Replacements in a minibinder against a DUF503 domain-containing protein

The target is a DUF503 domain-containing protein from a Myxococcales bacterium.

Target sequence: MFIGVLRLVFQIPGAASLKDRRRVVKSFKDRVRARFPVSIAEVGDLERYQVATLGVAIISGEAARCDEVLSAVSRAAAQANDAVLADVATEIIPFGAGGSSIRGGIEQALSRSSNTEEDT

Starting binder sequence: SLEEAIAELRKFLVGSYKAEVRDEKDPKKAAKYQAALDKAKTASKEELLELADLAEEVVEEQEKKDPELAQQYRAEIRLIRRIKKRLANAN

Backbone model:
Amino acid sequence: MFIGVLRLVFQIPGAASLKDRRRVVKSFKDRVRARFPVSIAEVGDLERYQVATLGVAIISGEAARCDEVLSAVSRAAAQANDAVLADVATEIIPFGAGGSSIRGGIEQALSRSSNTEEDT
Amino acid sequence: SLEEAIAELRKFLVGSYKAEVRDEKDPKKAAKYQAALDKAKTASKEELLELADLAEEVVEEQEKKDPELAQQYRAEIRLIRRIKKRLANAN
């Protein structure tokens, strides 16, 4: 079993209020939920007018499926016209018989896709 | 300073009430928010604190109607309280 995790950091330069920020974040979350079989939630920067951090998760029997879906979510995030995608981090976490964290202590570069640090 | 804290809360409330007026479909609520916006532009320290209390109540009501965004509404409430505290403590 695999757990795909994606972290998205948006800048929202047009937000003049926290209500403006909420509208932008909600619109993106609604679009993602309508198109992709994922969980999505805001996970940081909640008191900042112009920054939002969202987490996305998917469970699959196949790591390739997690990667395919999260890559598509990342592309949708990059195409948002009311926010600027500032950072993207992804990790596919093996869980159970095929996904023990045993390899995580040996060599992280061998086991998981990530363009940035593993900070989950 | 006191003047900076007043300016900060005034700017915050003007921005917040403008957004409520823009988005509100109920004419009675829109009129209430327009009156709050107009008052915020010229309000004294005590009046700004009262308008901030109203803004906090508005956000609390919105949270009850939209529990999916509860974290975001609570974050706004915390920000309102922080700005109010800065003004209340300013010299």

All structures and binding outcomes described here are computed predictions, and none has been measured.

Problem. How does R22Y, in the binder's first helix, compare with the starting design?

Solution. It is disfavored by the calculation. Binder R22 forms a salt bridge with target D20, though it also lies near the like charge of target R23. Tyrosine would remove both interactions, so the bridge may matter more than the repulsion. The variant has no reliable docking, and the starting design remains the running best.

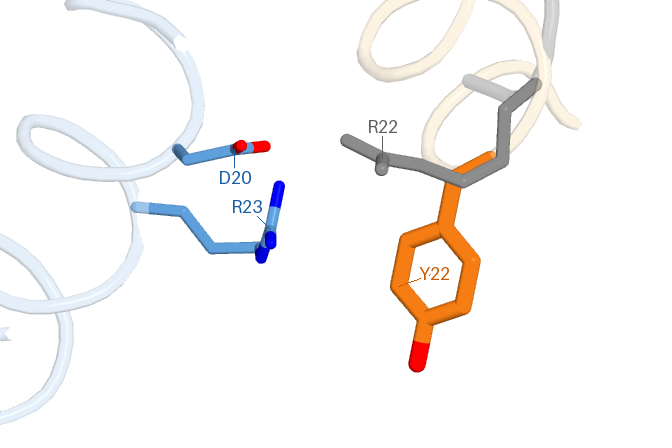
R22Y beside target D20 and R23, with the old side chain gray, the new one orange and target residues blue. Dashes in these pictures mark polar contacts in a single prediction; the discussion ignores those that don't recur across predictions.

Problem. What happens when the binder takes D23N in helix 1 and L79F in helix 4?

Solution. This variant is expected to be a much weaker binder and is dropped. In the running best, D23 rests against target K19, and L79 against target L18 and Y49. Lost charge or added bulk could be responsible, but the replacements come together and their new contacts are uncertain.

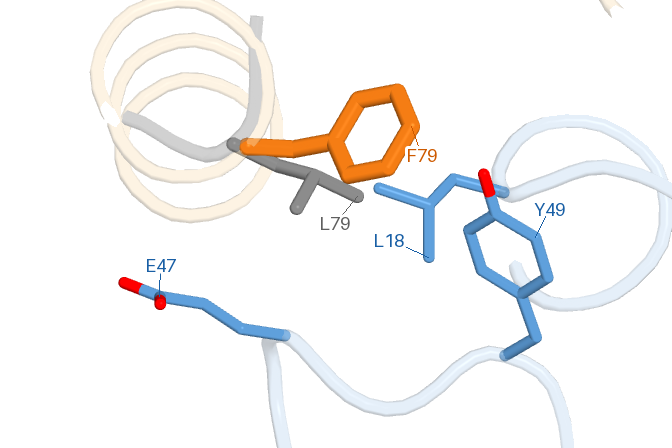
L79F overlaid on the earlier design's pose, with target L18, E47 and Y49.

Problem. Can lysine stand in for the binder's arginine in helix 1, as R22K?

Solution. The variant ranks lower, so arginine stays. Lysine keeps the positive charge, but no dependable pose shows it bridging to target D20. With tyrosine also disfavored, the inference is that arginine's reach and broad hydrogen-bonding head matter beyond charge alone.

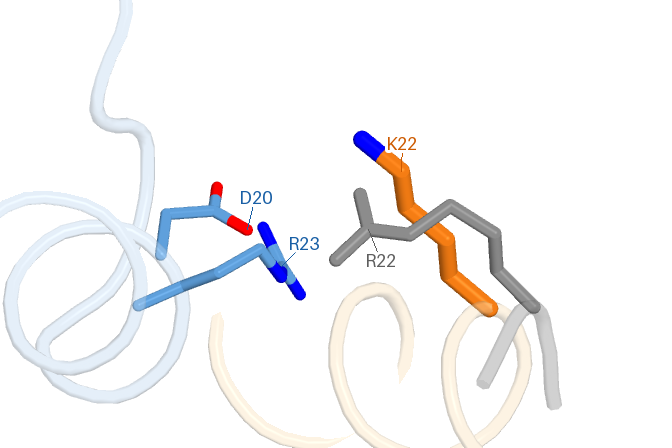
R22K with target D20 and R23.

Problem. What is the effect of Q62R in binder helix 3 combined with R82K in helix 4?

Solution. The pair is expected to reduce affinity and is not kept. Q62 only grazes target K19 and R22, while R82 forms a salt bridge with target E47. Arginine at 62 could repel its positive neighbors, or lysine could bridge less well. Without a trustworthy pose, both remain conjecture.

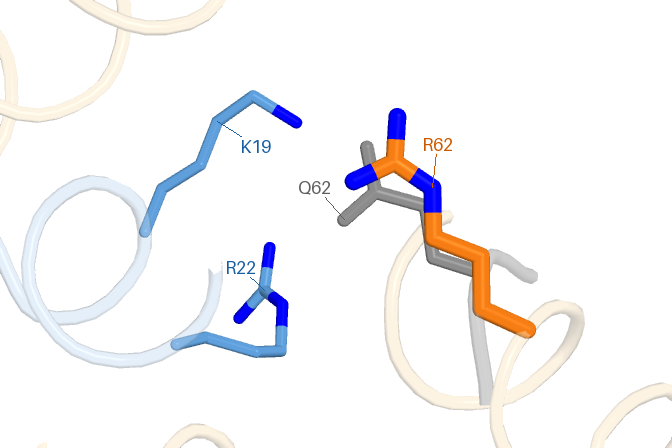
Q62R with target K19 and R22.

Problem. How does the binder fare with D23N in helix 1 and E76D in helix 4?

Solution. It ranks lower than the running best, which stands. E76 lies against target L18 and pairs with target R22, and the shorter aspartate might miss both. D23N also removes a negative charge beside target K19. The variant's placement is unresolved, and neither replacement can be singled out.

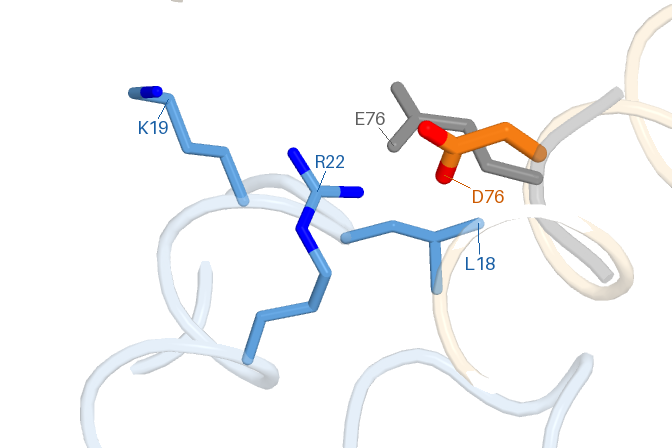
E76D overlaid on the earlier design's pose, with target L18, K19 and R22.

Problem. What does A19N do in the binder's first helix?

Solution. It is expected to give a weaker binder, so alanine is retained. A19 sits against target K19. Asparagine is larger, more polar and less inclined to form a helix, any of which might spoil a close fit, although its own contacts cannot be assigned with confidence.

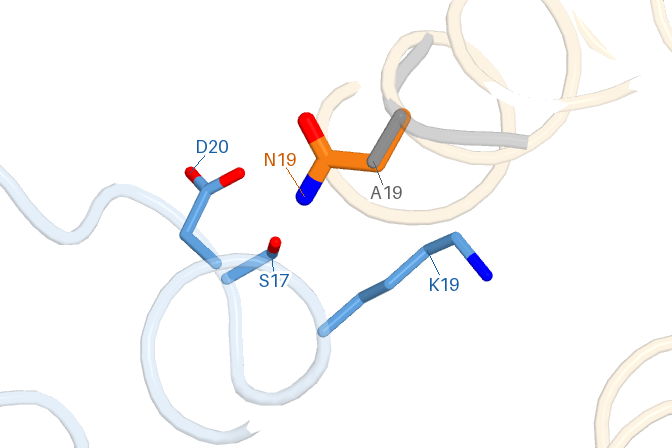
A19N overlaid on the earlier design's pose, with target S17, K19 and D20.

Problem. How does L79Q, in binder helix 4, affect the prediction?

Solution. The calculation disfavors it, and the running best is unchanged. L79 nestles against target L18 and Y49, a nonpolar patch among many charges. Glutamine's polar amide probably suits that patch less well than leucine's branched hydrocarbon, but no clear binding geometry emerges to confirm this.

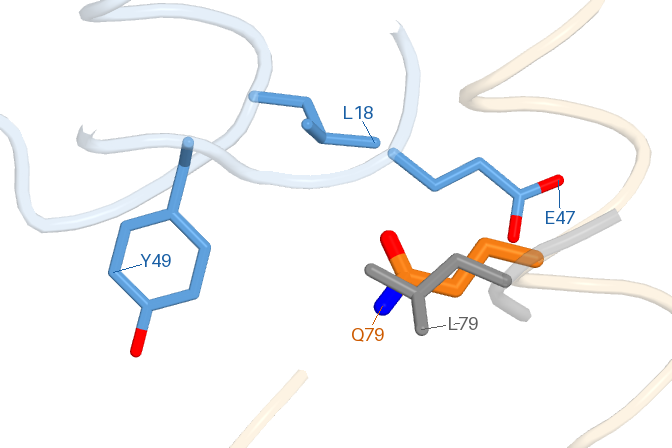
L79Q with target L18, E47 and Y49.

Problem. What follows from F12K in binder helix 1 together with L69R in the loop before helix 4?

Solution. The variant ranks far lower and is set aside. F12 contacts target Y49, and L69 contacts target K26. Both nonpolar side chains become positive, and arginine at 69 would face a target helix already rich in positive charge. Repulsion is plausible, but the pose is uncertain and either replacement could contribute.

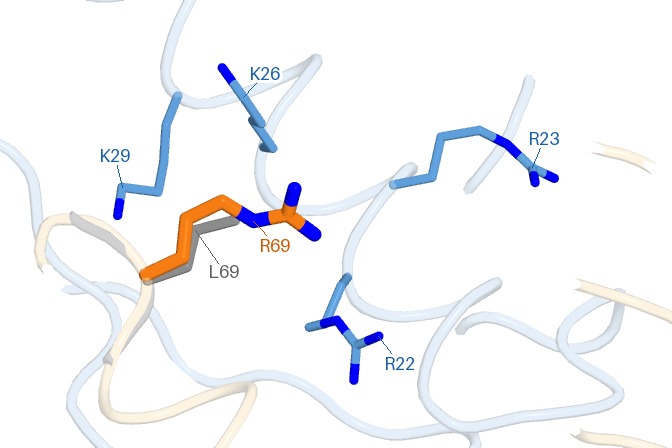
L69R overlaid on the earlier design's pose, with target R22, R23, K26 and K29.

Problem. What is the result of F12M in binder helix 1 with Q72N in helix 4?

Solution. The pair is strongly favored by the calculation and becomes the running best. M12 only brushes target Y49, which phenylalanine packed against. N72 keeps glutamine's contact with target R22 and its hydrogen bond to target E42, but no longer packs against E42. These lighter contacts do not explain the large gain, and neither replacement can be credited alone.

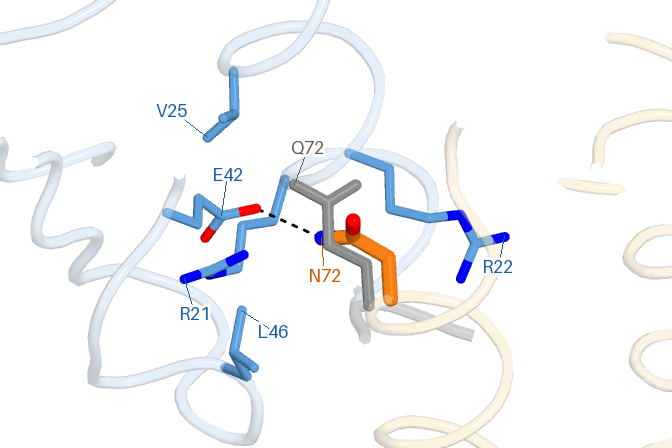
Q72N with target R21, R22, V25, E42 and L46.

Problem. With M12 and N72 in place, what does Q71Y do in binder helix 4?

Solution. It is expected to reduce affinity sharply, so glutamine stays. Q71 touches target L46 and hydrogen-bonds to the backbone of target E42, whereas tyrosine keeps only the L46 contact. Binder R78 also loses its salt bridge to target E47, and binder L79 moves from target Y49 to E47. A new bridge from binder D23 to target R23 apparently cannot compensate.

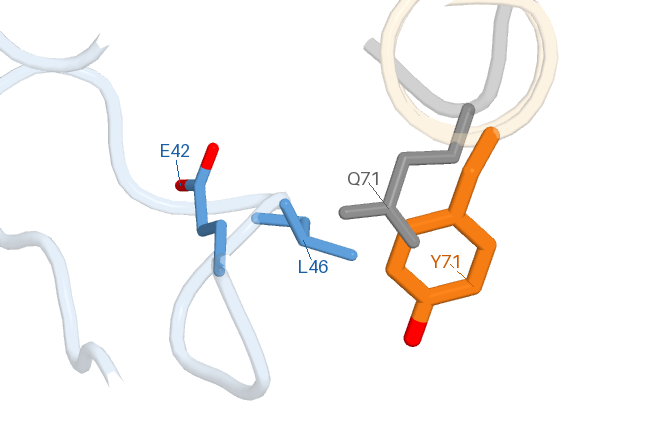
Q71Y with target E42 and L46.

Problem. How does A75R, in binder helix 4, compare with the running best?

Solution. It ranks lower and is not adopted. A75 simply rests on target L46. Arginine keeps that contact and adds packing and a salt bridge with target E42, plus hydrogen bonds to the backbone of target E42 and G44.

However, the binder shifts. Its Q71 leaves target L46, its N72 leaves target R22, and its R78 trades target E47 for D45. Binder Q62 gains a hydrogen bond to target R22 and binder L79 reaches target L46, but the rearrangement seems to cost more than the new contacts return.

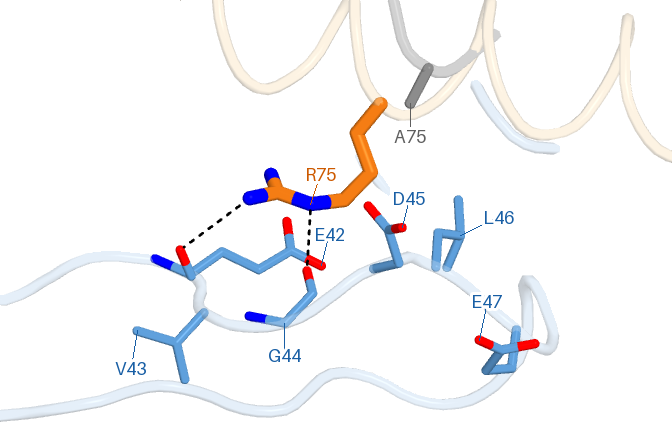
A75R with target E42, V43, G44, D45, L46 and E47.

Problem. What happens with M12G in the binder's first helix?

Solution. The variant is expected to be a far weaker binder, and methionine is kept. M12 makes only glancing contact with target Y49, which hardly explains so large a drop. Glycine may loosen the helix or leave a gap in the binder's own packing. No convincing complex is predicted.

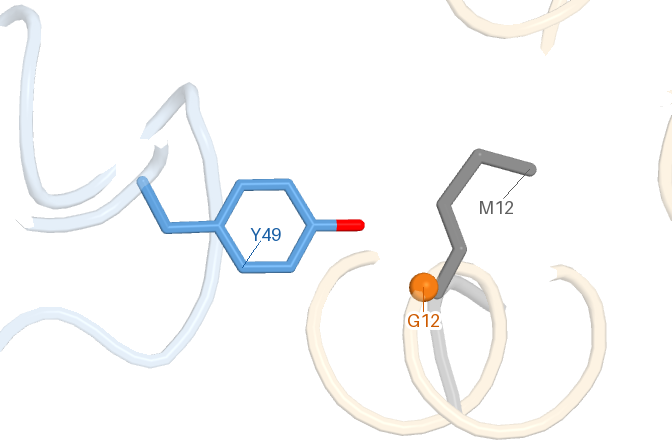
M12G with target Y49.

Problem. How does the binder respond to A19R in helix 1 plus L69Q in the loop before helix 4?

Solution. The calculation strongly disfavors the pair, leaving the running best intact. A19 contacts target K19, and L69 contacts target K26. A large positive side chain beside K19 could crowd and repel it, consistent with the result for A19N. The docking is unreliable, though, and L69Q may share the responsibility.

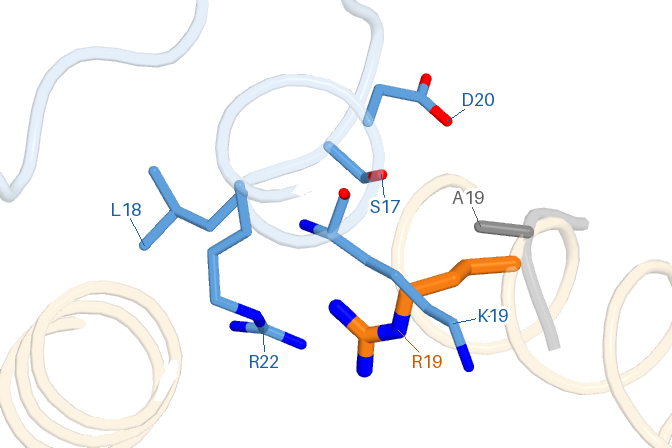
A19R overlaid on the earlier design's pose, with target S17, L18, K19, D20 and R22.

Problem. What is predicted for D23Y in binder helix 1?

Solution. It ranks much lower, so aspartate remains. In the running best, D23 both touches target K19 and forms a salt bridge with it. Tyrosine gives up the charge and adds a bulky ring, which may suit this positive surface poorly. Where the variant would sit is unclear.

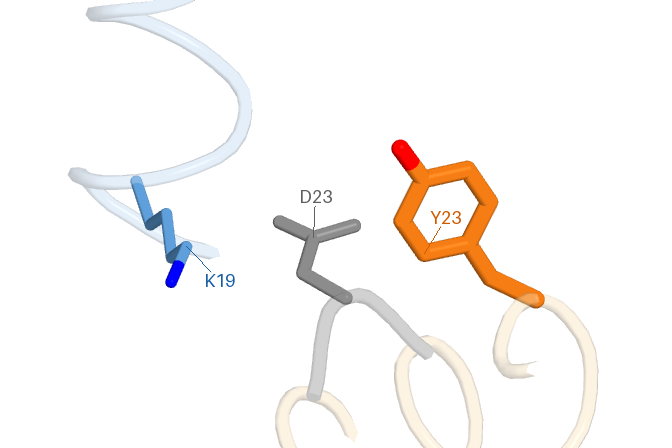
D23Y overlaid on the earlier design's pose, with target K19.

Problem. What do G15M and D23W, both in binder helix 1, do together?

Solution. They are expected to reduce affinity and are not carried forward. G15 scarcely reaches target A16 and S17, while methionine packs against A16. W23 gives up aspartate's packing and salt bridge with target K19 for a hydrogen bond to target D20 and contact with target R23.

Elsewhere, binder E76 picks up packing and a bridge with target K19, binder L69 meets target R22, and binder R22 moves away from target R23. These apparent gains do not explain the decline, and the two replacements cannot be separated.

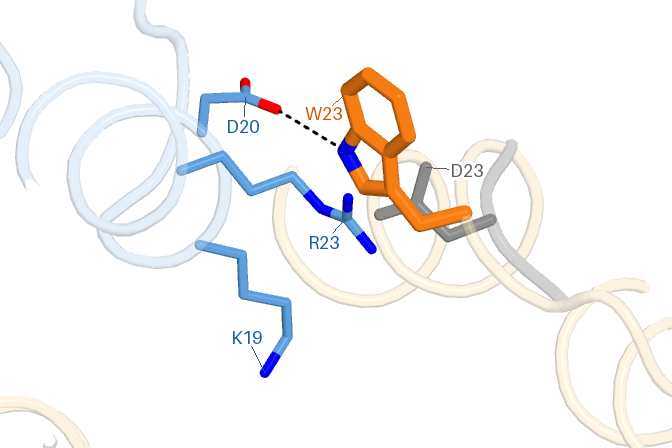
D23W with target K19, D20 and R23.

Problem. What does L69E do in the binder loop before helix 4?

Solution. It is expected to enhance affinity and joins M12 and N72 in the running best. Leucine lay against target K26, while glutamate instead forms a salt bridge with target K29. Negative charge appears to complement this positive helix. That fits the lower ranking of the variants with arginine or glutamine here, though each carried a second replacement.

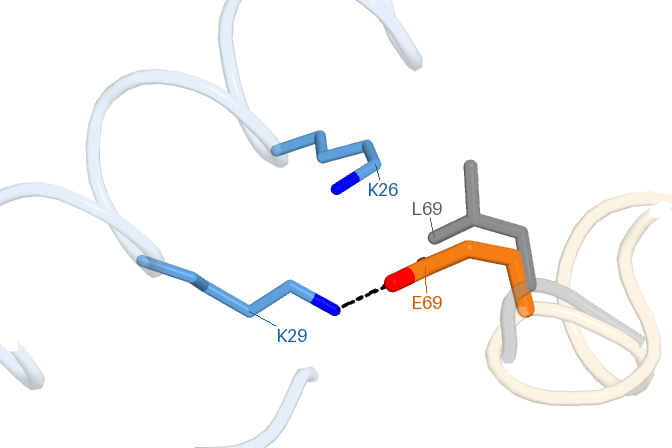
L69E with target K26 and K29.

Problem. How does E20D, in binder helix 1, compare with the running best?

Solution. It is favored by the calculation and is kept. Like glutamate, aspartate packs against target K19 and forms a salt bridge with it. Binder S16 now hydrogen-bonds to that lysine and binder E76 packs against it, while binder D23 loses its packing and bridge there. Binder E69 also gains contact with target K26. The shorter acid may draw K19 into a better-fitting position.

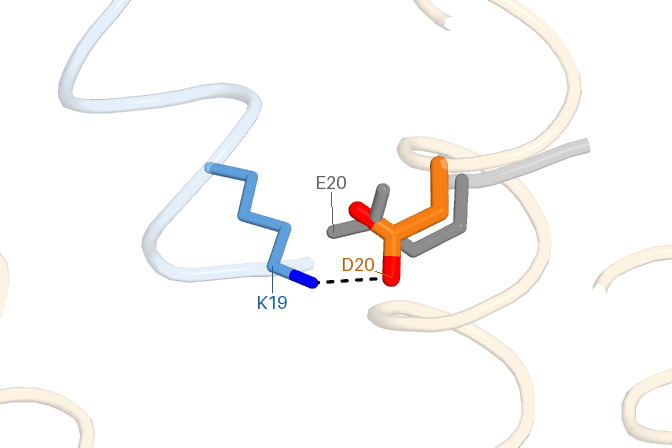
E20D with target K19.

The best design overall carries F12M, E20D, L69E and Q72N. It ranks far higher than the starting design, and its interface is predicted with confidence.

Final binder sequence: SLEEAIAELRKMLVGSYKADVRDEKDPKKAAKYQAALDKAKTASKEELLELADLAEEVVEEQEKKDPEEAQNYRAEIRLIRRIKKRLANAN

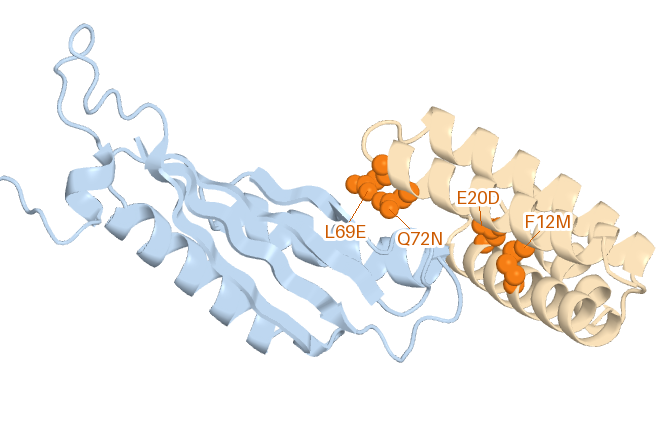
The whole final complex, with the target pale blue, the binder pale orange and side chains that differ from the start as orange spheres.

The predictions favor a binder that meets this target's positive side chains with well-placed acids. Binder D20 and E76 pair with target K19, supported by a hydrogen bond from binder S16. Binder E76 also pairs with target R22, and binder E69 with target K29. The target's acids are met by arginines: binder R22 for target D20, and binder R78 and R82 for target E47.

Between these charges, the calculation favors close, modest-sized contacts. On the binder, these are alanine at 19 against target K19, alanine at 75 against target L46, and leucine at 79 against target L18 and Y49. Glutamine at 71 also rests on target L46, while asparagine at 72 hydrogen-bonds to target E42 and joins binder Y73 against target R22. Methionine at 12 is supported alongside N72, though it contributes little direct contact.

The predictions argue against glycine at binder position 12, larger polar residues at 19, lysine or tyrosine at 22, tyrosine at 71, arginine at 75 and glutamine at 79. Aspartate remains the preferred residue tried at 23, even though its contact with target K19 is gone in the final design. Added contacts are not enough to raise predicted affinity when they displace the ones already holding the binder in place.